The target is ThiS from a Gammaproteobacteria bacterium, a small sulfur carrier used in thiamine biosynthesis. The site spans an aromatic-rich loop near its N-terminus, neighbouring strands and one face of a helix.

Target sequence: MTIYYYSFIDMNIFINQEKKFVEENTNLNLLLKKLRIEDKYLAIEVNLEIIPKSKYSQYIIKENDKIEIIRAVGGG

The binder is an antibody Fv, which starts as: VH: EVQLVESGGGLVQPGGSLRLSCAASGFTLSSNSIHWVRQAPGKGLEWVARIEPSIGRTRYADSVKGRFTISADTSKNTAYLQMNSLRAEDTAVYYCAKLLDPFTSSGLDVWGQGTLVTVSS VL: DIQMTQSPSSLSASVGDRVTITCRASQDIVHVVGNALAWYQQKPGKAPKLLIYWADKLQSGVPSRFSGSGSGTDFTLTISSLQPEDFATYYCQQTLKKYRTFGQGTKVEIK

A model of the two together, with the target as the first chain:
Amino acid sequence: MTIYYYSFIDMNIFINQEKKFVEENTNLNLLLKKLRIEDKYLAIEVNLEIIPKSKYSQYIIKENDKIEIIRAVGGG
Amino acid sequence: EVQLVESGGGLVQPGGSLRLSCAASGFTLSSNSIHWVRQAPGKGLEWVARIEPSIGRTRYADSVKGRFTISADTSKNTAYLQMNSLRAEDTAVYYCAKLLDPFTSSGLDVWGQGTLVTVSS
Amino acid sequence: DIQMTQSPSSLSASVGDRVTITCRASQDIVHVVGNALAWYQQKPGKAPKLLIYWADKLQSGVPSRFSGSGSGTDFTLTISSLQPEDFATYYCQQTLKKYRTFGQGTKVEIK
């Protein structure tokens, strides 16, 4: 059992400058699943710092984190 | 079959106490959260409290905070609402309910039949 | 606390009518999963029944004449062709885990 599955407290964050709620103890991998986003062609910046994909499961989102999900499209 | 059954309602004087039970079957209580919702006669629904039984985390509406305590006994697959310092405005049918999806804030998909609490002098 | 206000308080309609009920939140209820709003139907003497969750997702077993829409603070439940069994009271609820407040209800009566 992890506290993550049973935390029912929502906190505010910003995704692409839009204020949204998410559960406490959500990591970046779970965030992408909740948003229904495939991680192909994406980069994530949190508070102006790029978070490498290998660290998504380790990064626990904090209240008022400013998250930019950046679509990396070729030539686009 | 997923079911919730409330019990423990009755007539009580102001200032008195009652303990409501919410017996769950068909799912494991510790894998979800249990909510209490009440409805005064002829009135709308009012969310009262919730518990996350696996960690004991609770939340209460301001109208009952300090007077009501929600708890759970996972070995009996049962949640409880201890109601103290009861007031006439606590008169209502009390429902327990569970989340459709315990991992997200979806909605309450299974409700018990309700148990009536009447607080009168 | 996030307050939920429904409109109208009651309405009268005939079988076959299109019915709309609105629900306004006192602040945005936008979650990363979707809009944190549920709709319930309640008939006298019965427990509420979940109709819609995440503002626009139909609960299993609910007829397709029910639909939900809206985002942010403003939400609508629509019954596209009212049936005799749809005369009931309808409640919205914001489903953010911290508060879970209900609207005051909308009674749909037969004209």

Every structure and change in binding described here is a computer prediction, not an experimental observation. Binder residues carry H: for the heavy chain or L: for the light chain, and target residues have no prefix. Numbering runs sequentially along each chain rather than following an antibody scheme. Each round edits the parent sequence, meaning the best design so far.

At the start, the heavy chain gathers around Y6 and F8 in the target's loop, while the light chain covers D10, the strand from K20 to E23, and the helix.

## Round 1: Smaller light-chain residues

Q: What do L:V30N, L:V32A and L:K97A do together?

A: The variant is predicted to bind much worse. In the parent sequence, CDR-L1 residues L:V30 and L:V32 form backbone hydrogen bonds with F21, and L:V32 nestles among K20, V22, L31, K34 and L35. In CDR-L3, L:K97 meets D10 and E23. The variant cannot be placed reliably on the target, and no single edit can be blamed.

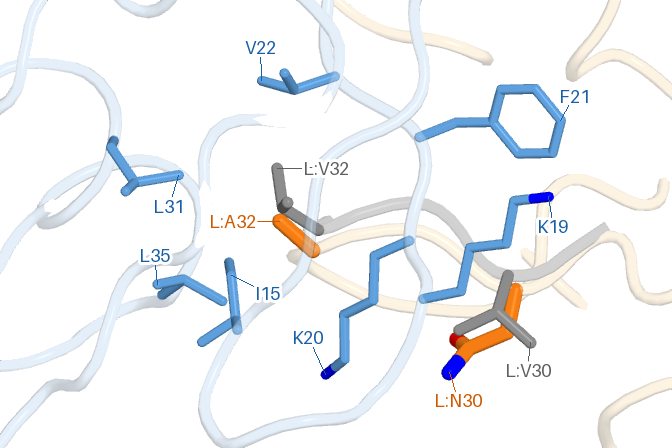
L:V32A and L:V30N overlaid on the parent's pose near K20, F21 and V22, with old side chains gray, new ones orange and target residues blue. Dashes in these pictures mark polar contacts in a single prediction; the description keeps to bonds found in a majority of the models.

## Round 2: Methionine in CDR-H1

Q: How does H:S31M fare?

A: Predicted binding is about the same. The serine has no steady contact with the target and the longer methionine only grazes Y6, so it probably buries little extra surface. The serine stays.

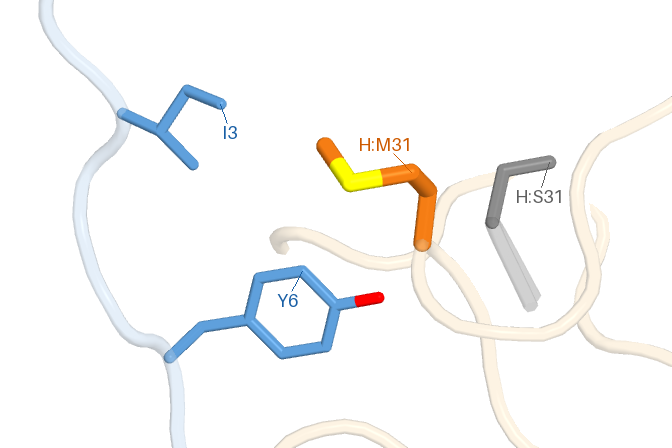
H:S31M with target residues I3 and Y6.

## Round 3: Phenylalanine in CDR-H2

Q: What comes of H:R50F?

A: This is a better predicted binder, and it becomes the parent sequence. The arginine rests against F8 and hydrogen-bonds to its backbone, whereas phenylalanine keeps only the packing. An uncharged ring may be easier to bury beside F8 in this setting, though the contacts alone do not explain the gain.

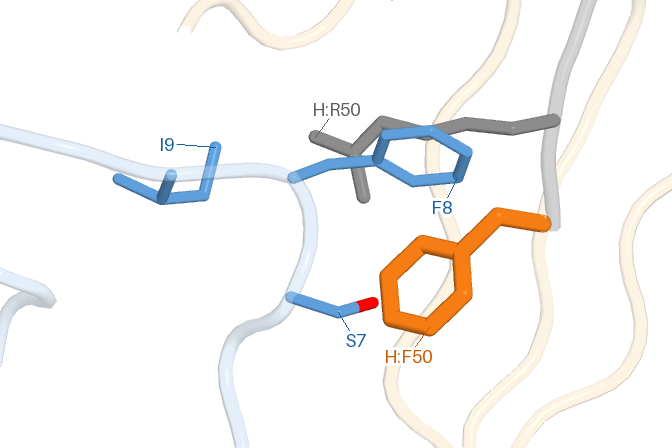
H:R50F beside target residues S7, F8 and I9.

## Round 4: Glutamate in CDR-L3

Q: What is the effect of L:L96E?

A: It makes a far poorer predicted binder and is dropped. The leucine lies against D10 and F21, while the glutamate variant has no dependable bound arrangement. A negative charge plausibly suits neither neighbour, since it would repel D10 and offer the F21 ring less hydrophobic surface.

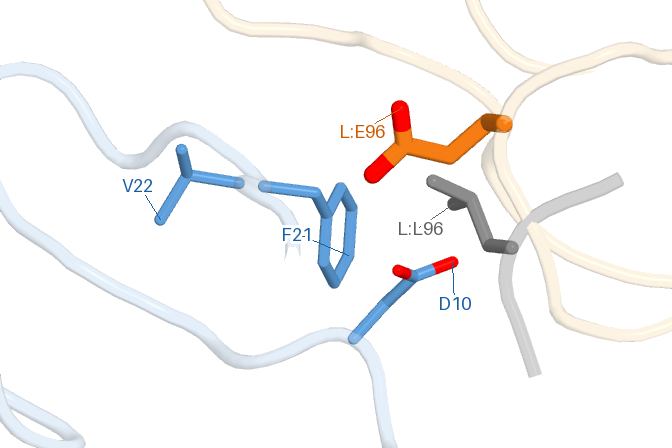
L:L96E with target residues D10, F21 and V22.

## Round 5: Two rings and a serine

Q: What happens with H:R59Y, L:V30F and L:L96S?

A: The combination is predicted to bind much worse, so none of it is kept. Beforehand, H:R59 in CDR-H2 touches I9, L:V30 lies along K20 and F21, and L:L96 meets D10 and F21. The new contacts are too uncertain to read. Losing the leucine would fit round 4, but either ring could also contribute.

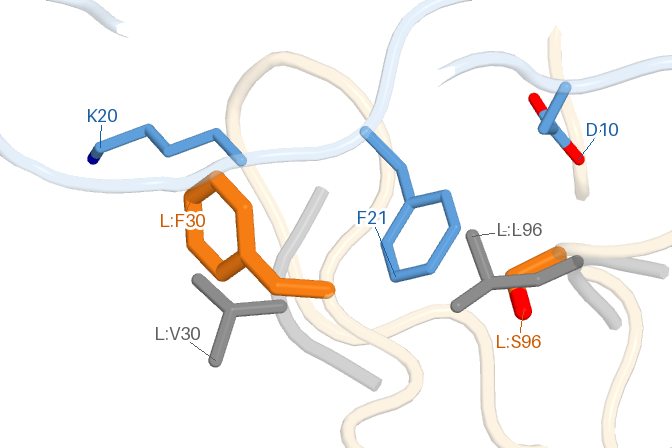
L:V30F and L:L96S overlaid on the parent's pose near D10, K20 and F21.

## Round 6: Asparagine in CDR-L3

Q: How does the design respond to L:K97N?

A: It is predicted to bind better, and the edit carries forward. In the current parent sequence, the lysine only brushes F8 and D10. Asparagine packs against F8 and I9, hydrogen-bonds to the F8 backbone, and bonds to D10 through its own backbone. A short amide seems to match this stretch more closely than a long, flexible lysine.

The heavy chain adjusts too. H:E52 gains a hydrogen bond to the F8 backbone, H:R57 engages S7 and I9, and H:F50 loses its packing against F8.

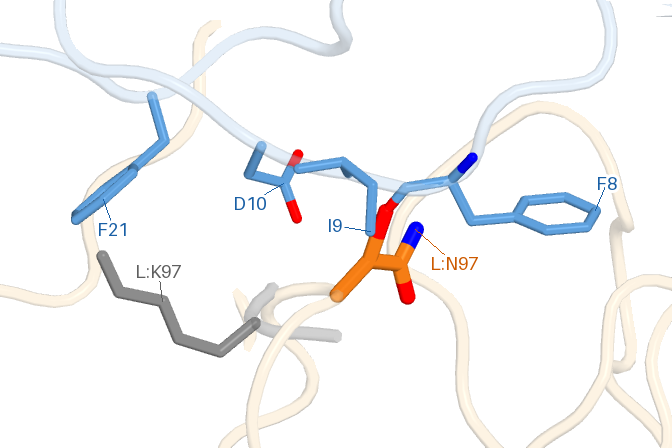
L:K97N among target residues F8, I9, D10 and F21.

## Round 7: Edits in three loops

Q: Where do H:R57I, H:F103W and L:L96Y lead?

A: They give a much poorer predicted binder, which is set aside. Isoleucine cannot reproduce H:R57's hydrogen bond to S7 or its salt bridge with E24. The other edits add bulk where H:F103 in CDR-H3 meets Y6 and where L:L96 meets D10 and F21. No trustworthy complex emerges, and the three effects cannot be separated here.

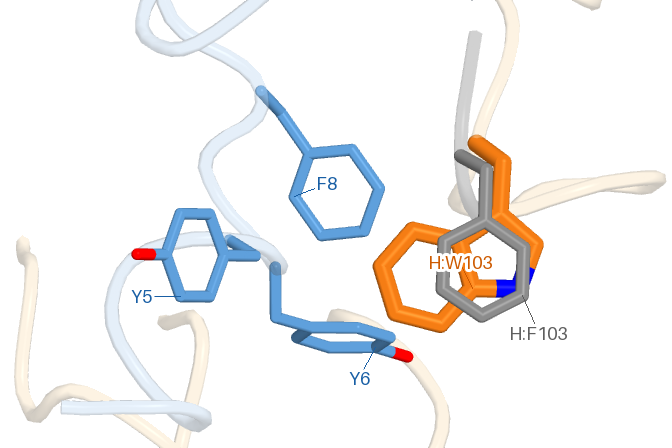
H:F103W overlaid on the parent's pose near Y5, Y6 and F8.

## Round 8: Two tryptophans and a glutamate

Q: What about L:H31W, L:V32E and L:N97W?

A: This set is predicted to bind far worse, and the parent sequence stands. L:H31 normally hydrogen-bonds to D10 and E23, L:V32 occupies a largely hydrophobic patch, and L:N97 holds the F8 backbone. The variant's position is unresolved, but crowding by the rings and burial of a charge are both possible causes.

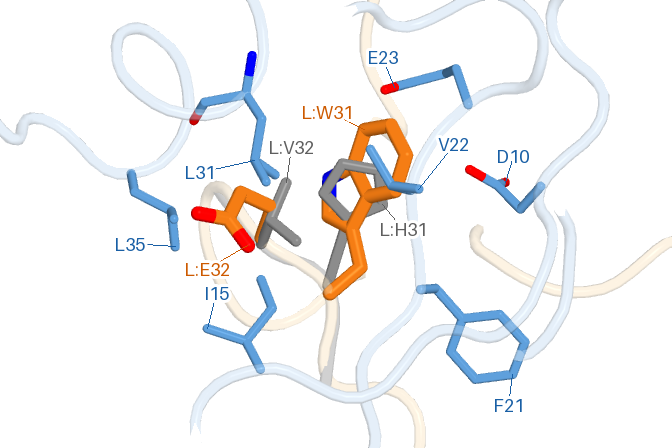
L:V32E and L:H31W overlaid on the parent's pose near D10, V22, E23 and L35.

## Round 9: Tyrosine in CDR-H3

Q: What does H:F103Y do?

A: The variant is an about equally good predicted binder and is not adopted. Both rings pack against Y6, which may be what matters. The tyrosine also shows a hydrogen bond to K34, but through its backbone rather than its added hydroxyl.

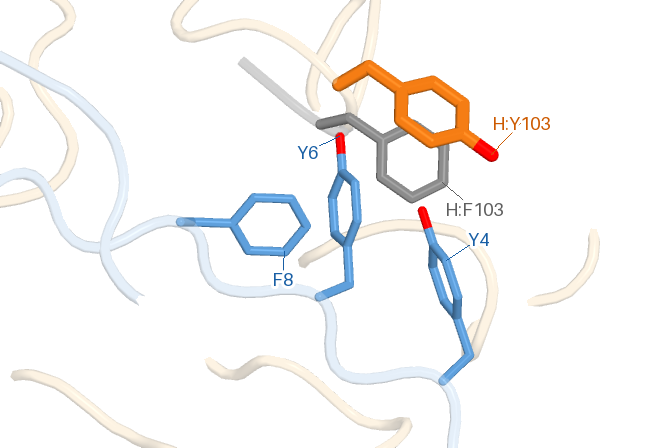
H:F103Y with target residues Y4, Y6 and F8.

## Round 10: Tryptophan in CDR-L1

Q: How does L:H31W behave alone?

A: It is predicted to bind much worse, so histidine stays. The histidine lies against F21 and V22 while hydrogen-bonding to the acidic D10 and E23. With tryptophan, no convincing fit is found. Its larger ring system, with only one nitrogen, probably cannot serve both acids in the same space.

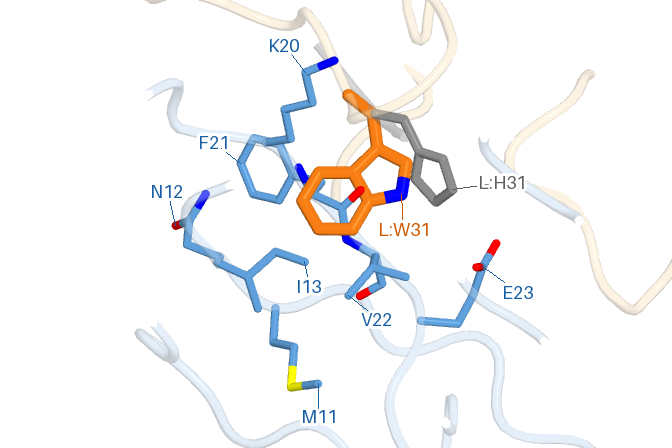
L:H31W overlaid on the parent's pose near F21, V22 and E23.

## Round 11: Alanine in CDR-L1

Q: And L:V32A by itself?

A: The result is a far poorer predicted binder and is discarded. Valine reaches both the strand, at K20 and V22, and the helix, at L31, K34 and L35. Alanine likely leaves that space underfilled, and the binding geometry becomes uncertain. This edit could be enough to account for round 1, though that does not clear the other two.

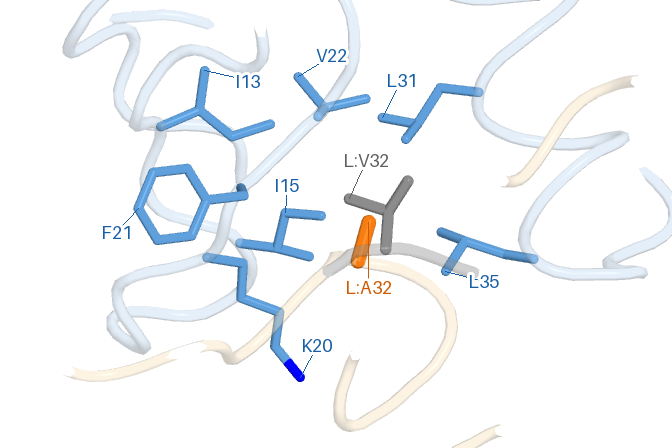
L:V32A with target residues including I15, V22, L31 and L35.

## Round 12: Phenylalanine in CDR-L1

Q: What follows from L:D28F?

A: The design is predicted to bind worse, and aspartate is retained. Either residue only skims F21, and H:F50 even regains its packing against F8, so the contacts do not explain the decline.

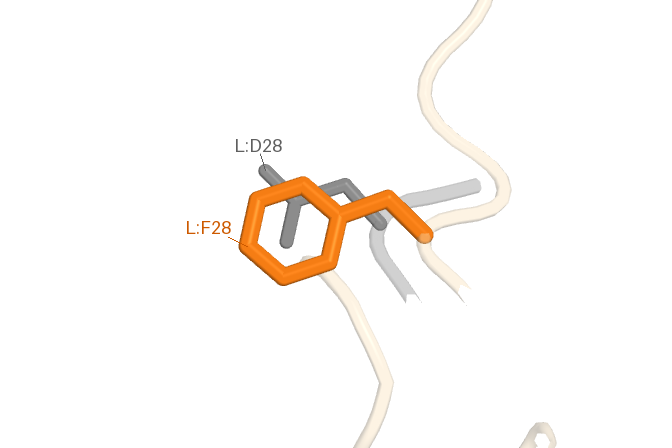
L:D28F, with no target residue close enough to be drawn.

## Round 13: Serine in CDR-L1

Q: How does L:V33S compare with the parent sequence?

A: It is a poorer predicted binder and is not kept. Valine leans on K34, whereas serine makes only glancing contact with K34 and R36. Elsewhere, H:I55 picks up Y5 and H:S105 loses its backbone hydrogen bond to E23. Lysine has a long hydrocarbon stem, which valine may cover better than a small polar residue can.

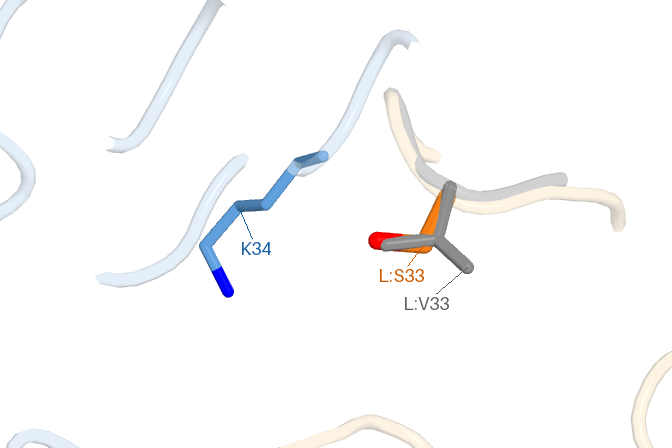
L:V33S next to target residue K34.

## Round 14: Aspartate in CDR-L1

Q: What does L:V32D bring?

A: This variant is predicted to bind far worse, leaving the parent sequence unchanged. Aspartate is close to valine in size, but it would put a charge against V22, L31 and L35. No reliable complex results, which suggests that nearby K20 and K34 cannot offset the cost of stripping water from that charge.

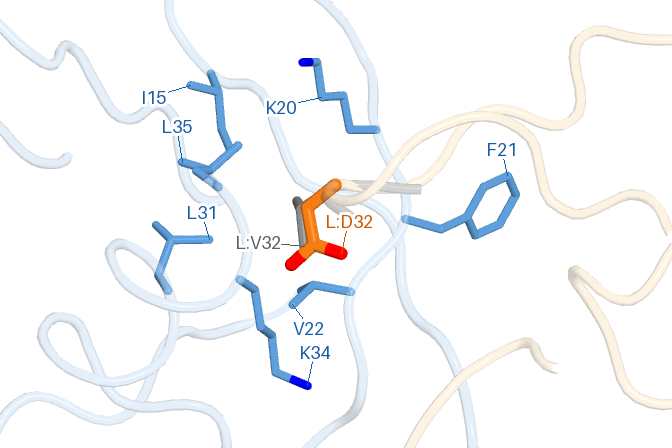
L:V32D overlaid on the parent's pose near K20, V22, L31, K34 and L35.

## Round 15: Histidine in CDR-H3

Q: How does H:S105H turn out?

A: Histidine makes a poorer predicted binder, so serine remains. The serine hydrogen-bonds to D10 and, through its backbone, to E23. Histidine still bonds to both acids, but H:S33, H:L99 and H:P102 all lose their packing against F8. The larger side chain may keep its own partners at the expense of the surrounding fit.

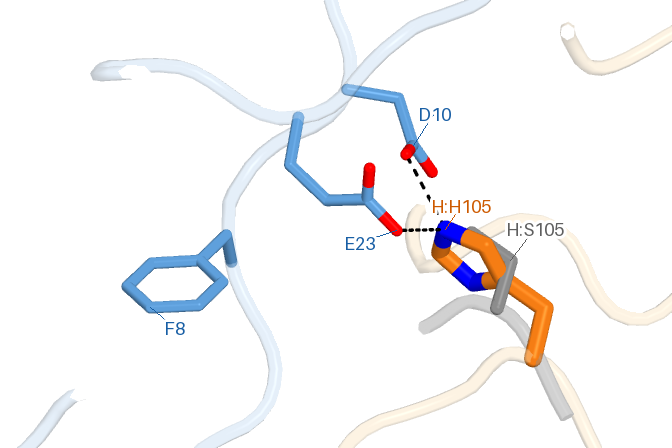
H:S105H with target residues F8, D10 and E23.

## Round 16: Across the heavy-chain loops

Q: What is the joint effect of H:S33L, H:F50R and H:G107P?

A: The trio is predicted to bind better and enters the parent sequence. In CDR-H1, H:L33 packs against both Y6 and F8, where serine reaches only F8. H:F50, by now resting on I9, reverts to arginine and recovers the packing and backbone hydrogen bond at F8. Neither H:G107 nor H:P107 has a lasting target contact, though proline may stiffen CDR-H3.

Around them, H:T104 and L:N97 gain hydrogen bonds to S7, H:R57 shifts from S7 and I9 to F8, and H:E52 loses its bond to the F8 backbone. No edit can take sole credit, and the result does not show that arginine itself now beats phenylalanine.

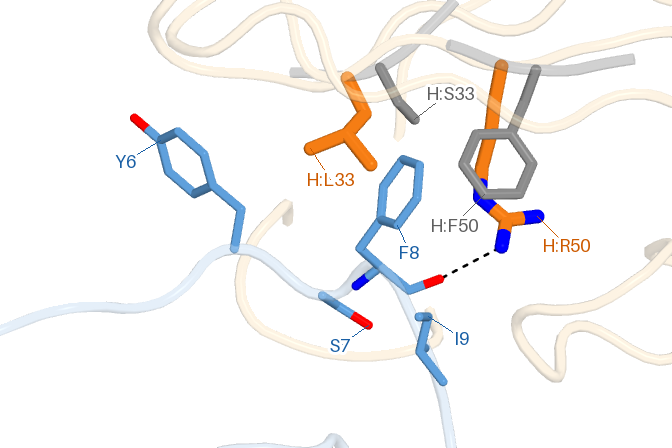
H:S33L and H:F50R beside target residues Y6, S7, F8 and I9.

## Round 17: Tyrosine, valine and isoleucine

Q: What do H:S31Y, H:F103V and L:V32I produce?

A: They yield a much poorer predicted binder and are left behind. In the parent sequence, H:S31 hardly reaches Y6, H:F103 packs against it, and the neighbours of L:V32 now include I15. The variant has no clear placement. Isoleucine might overfill its space, or Y6 might miss its partner ring, but none of these edits is tested alone.

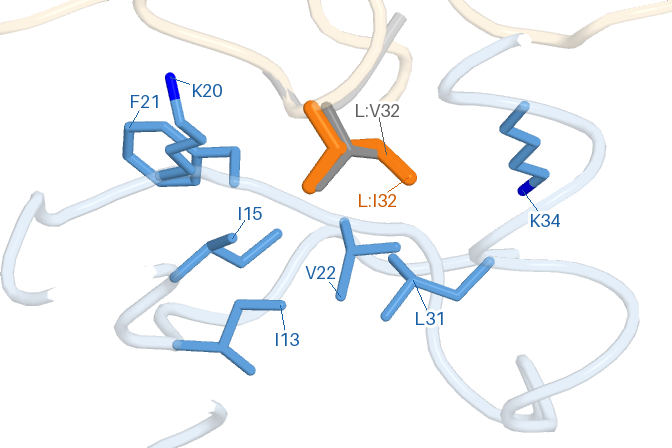
L:V32I with target residues including I15, V22, L31 and K34.

## Round 18: Tyrosine in CDR-L3

Q: What does L:L96Y do on its own?

A: It is predicted to bind much worse, and leucine is kept. The leucine sits against F21, while the tyrosine's contacts cannot be assigned with confidence. Taken with L:L96E, this suggests a spot suited to a nonpolar side chain of moderate size. It also offers a possible explanation for round 7.

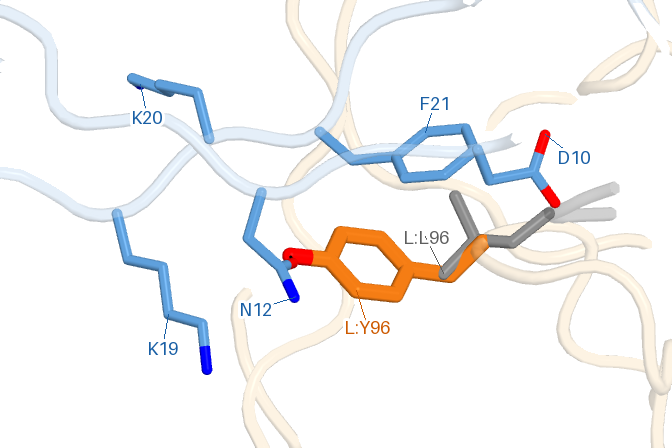
L:L96Y with target residues including D10, K20 and F21.

## The resulting design

The best design comes from round 16 and is a far better predicted binder than the starting Fv. It carries H:S33L, H:G107P and L:K97N, with the original H:R50 restored.

Final sequence: VH: EVQLVESGGGLVQPGGSLRLSCAASGFTLSSNLIHWVRQAPGKGLEWVARIEPSIGRTRYADSVKGRFTISADTSKNTAYLQMNSLRAEDTAVYYCAKLLDPFTSSPLDVWGQGTLVTVSS VL: DIQMTQSPSSLSASVGDRVTITCRASQDIVHVVGNALAWYQQKPGKAPKLLIYWADKLQSGVPSRFSGSGSGTDFTLTISSLQPEDFATYYCQQTLNKYRTFGQGTKVEIK

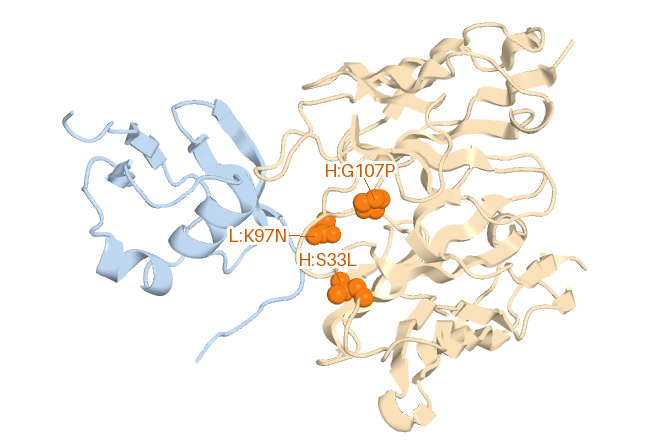
The whole final complex, with the target pale blue, the binder pale orange and side chains that differ from the start as orange spheres.

## What this target wants

Along the strand and helix, the predictions favor closely sized hydrophobic side chains. L:V32 fits between the two and, like L:V30, pairs its backbone with F21. L:L96 covers F21, and L:V33 rests on K34.

At the target's loop, they favor packing around Y6 and F8 combined with hydrogen bonds to the backbone. H:L33, H:R50 and a phenylalanine or tyrosine at H:103 fill these roles, together with the short amide of L:N97. The acidic D10 and E23 appear best served by compact hydrogen-bonding residues such as L:H31 and H:S105.

The predictions argue against shrinking L:V32 or making it acidic, placing glutamate or tyrosine at L:96, and enlarging L:H31. They also disfavor, less strongly, serine at L:33, histidine at H:105 and phenylalanine at L:28. Overall, they favor preserving CDR-L1 and L:L96 while refining the fit around the target's stretch from Y6 to D10.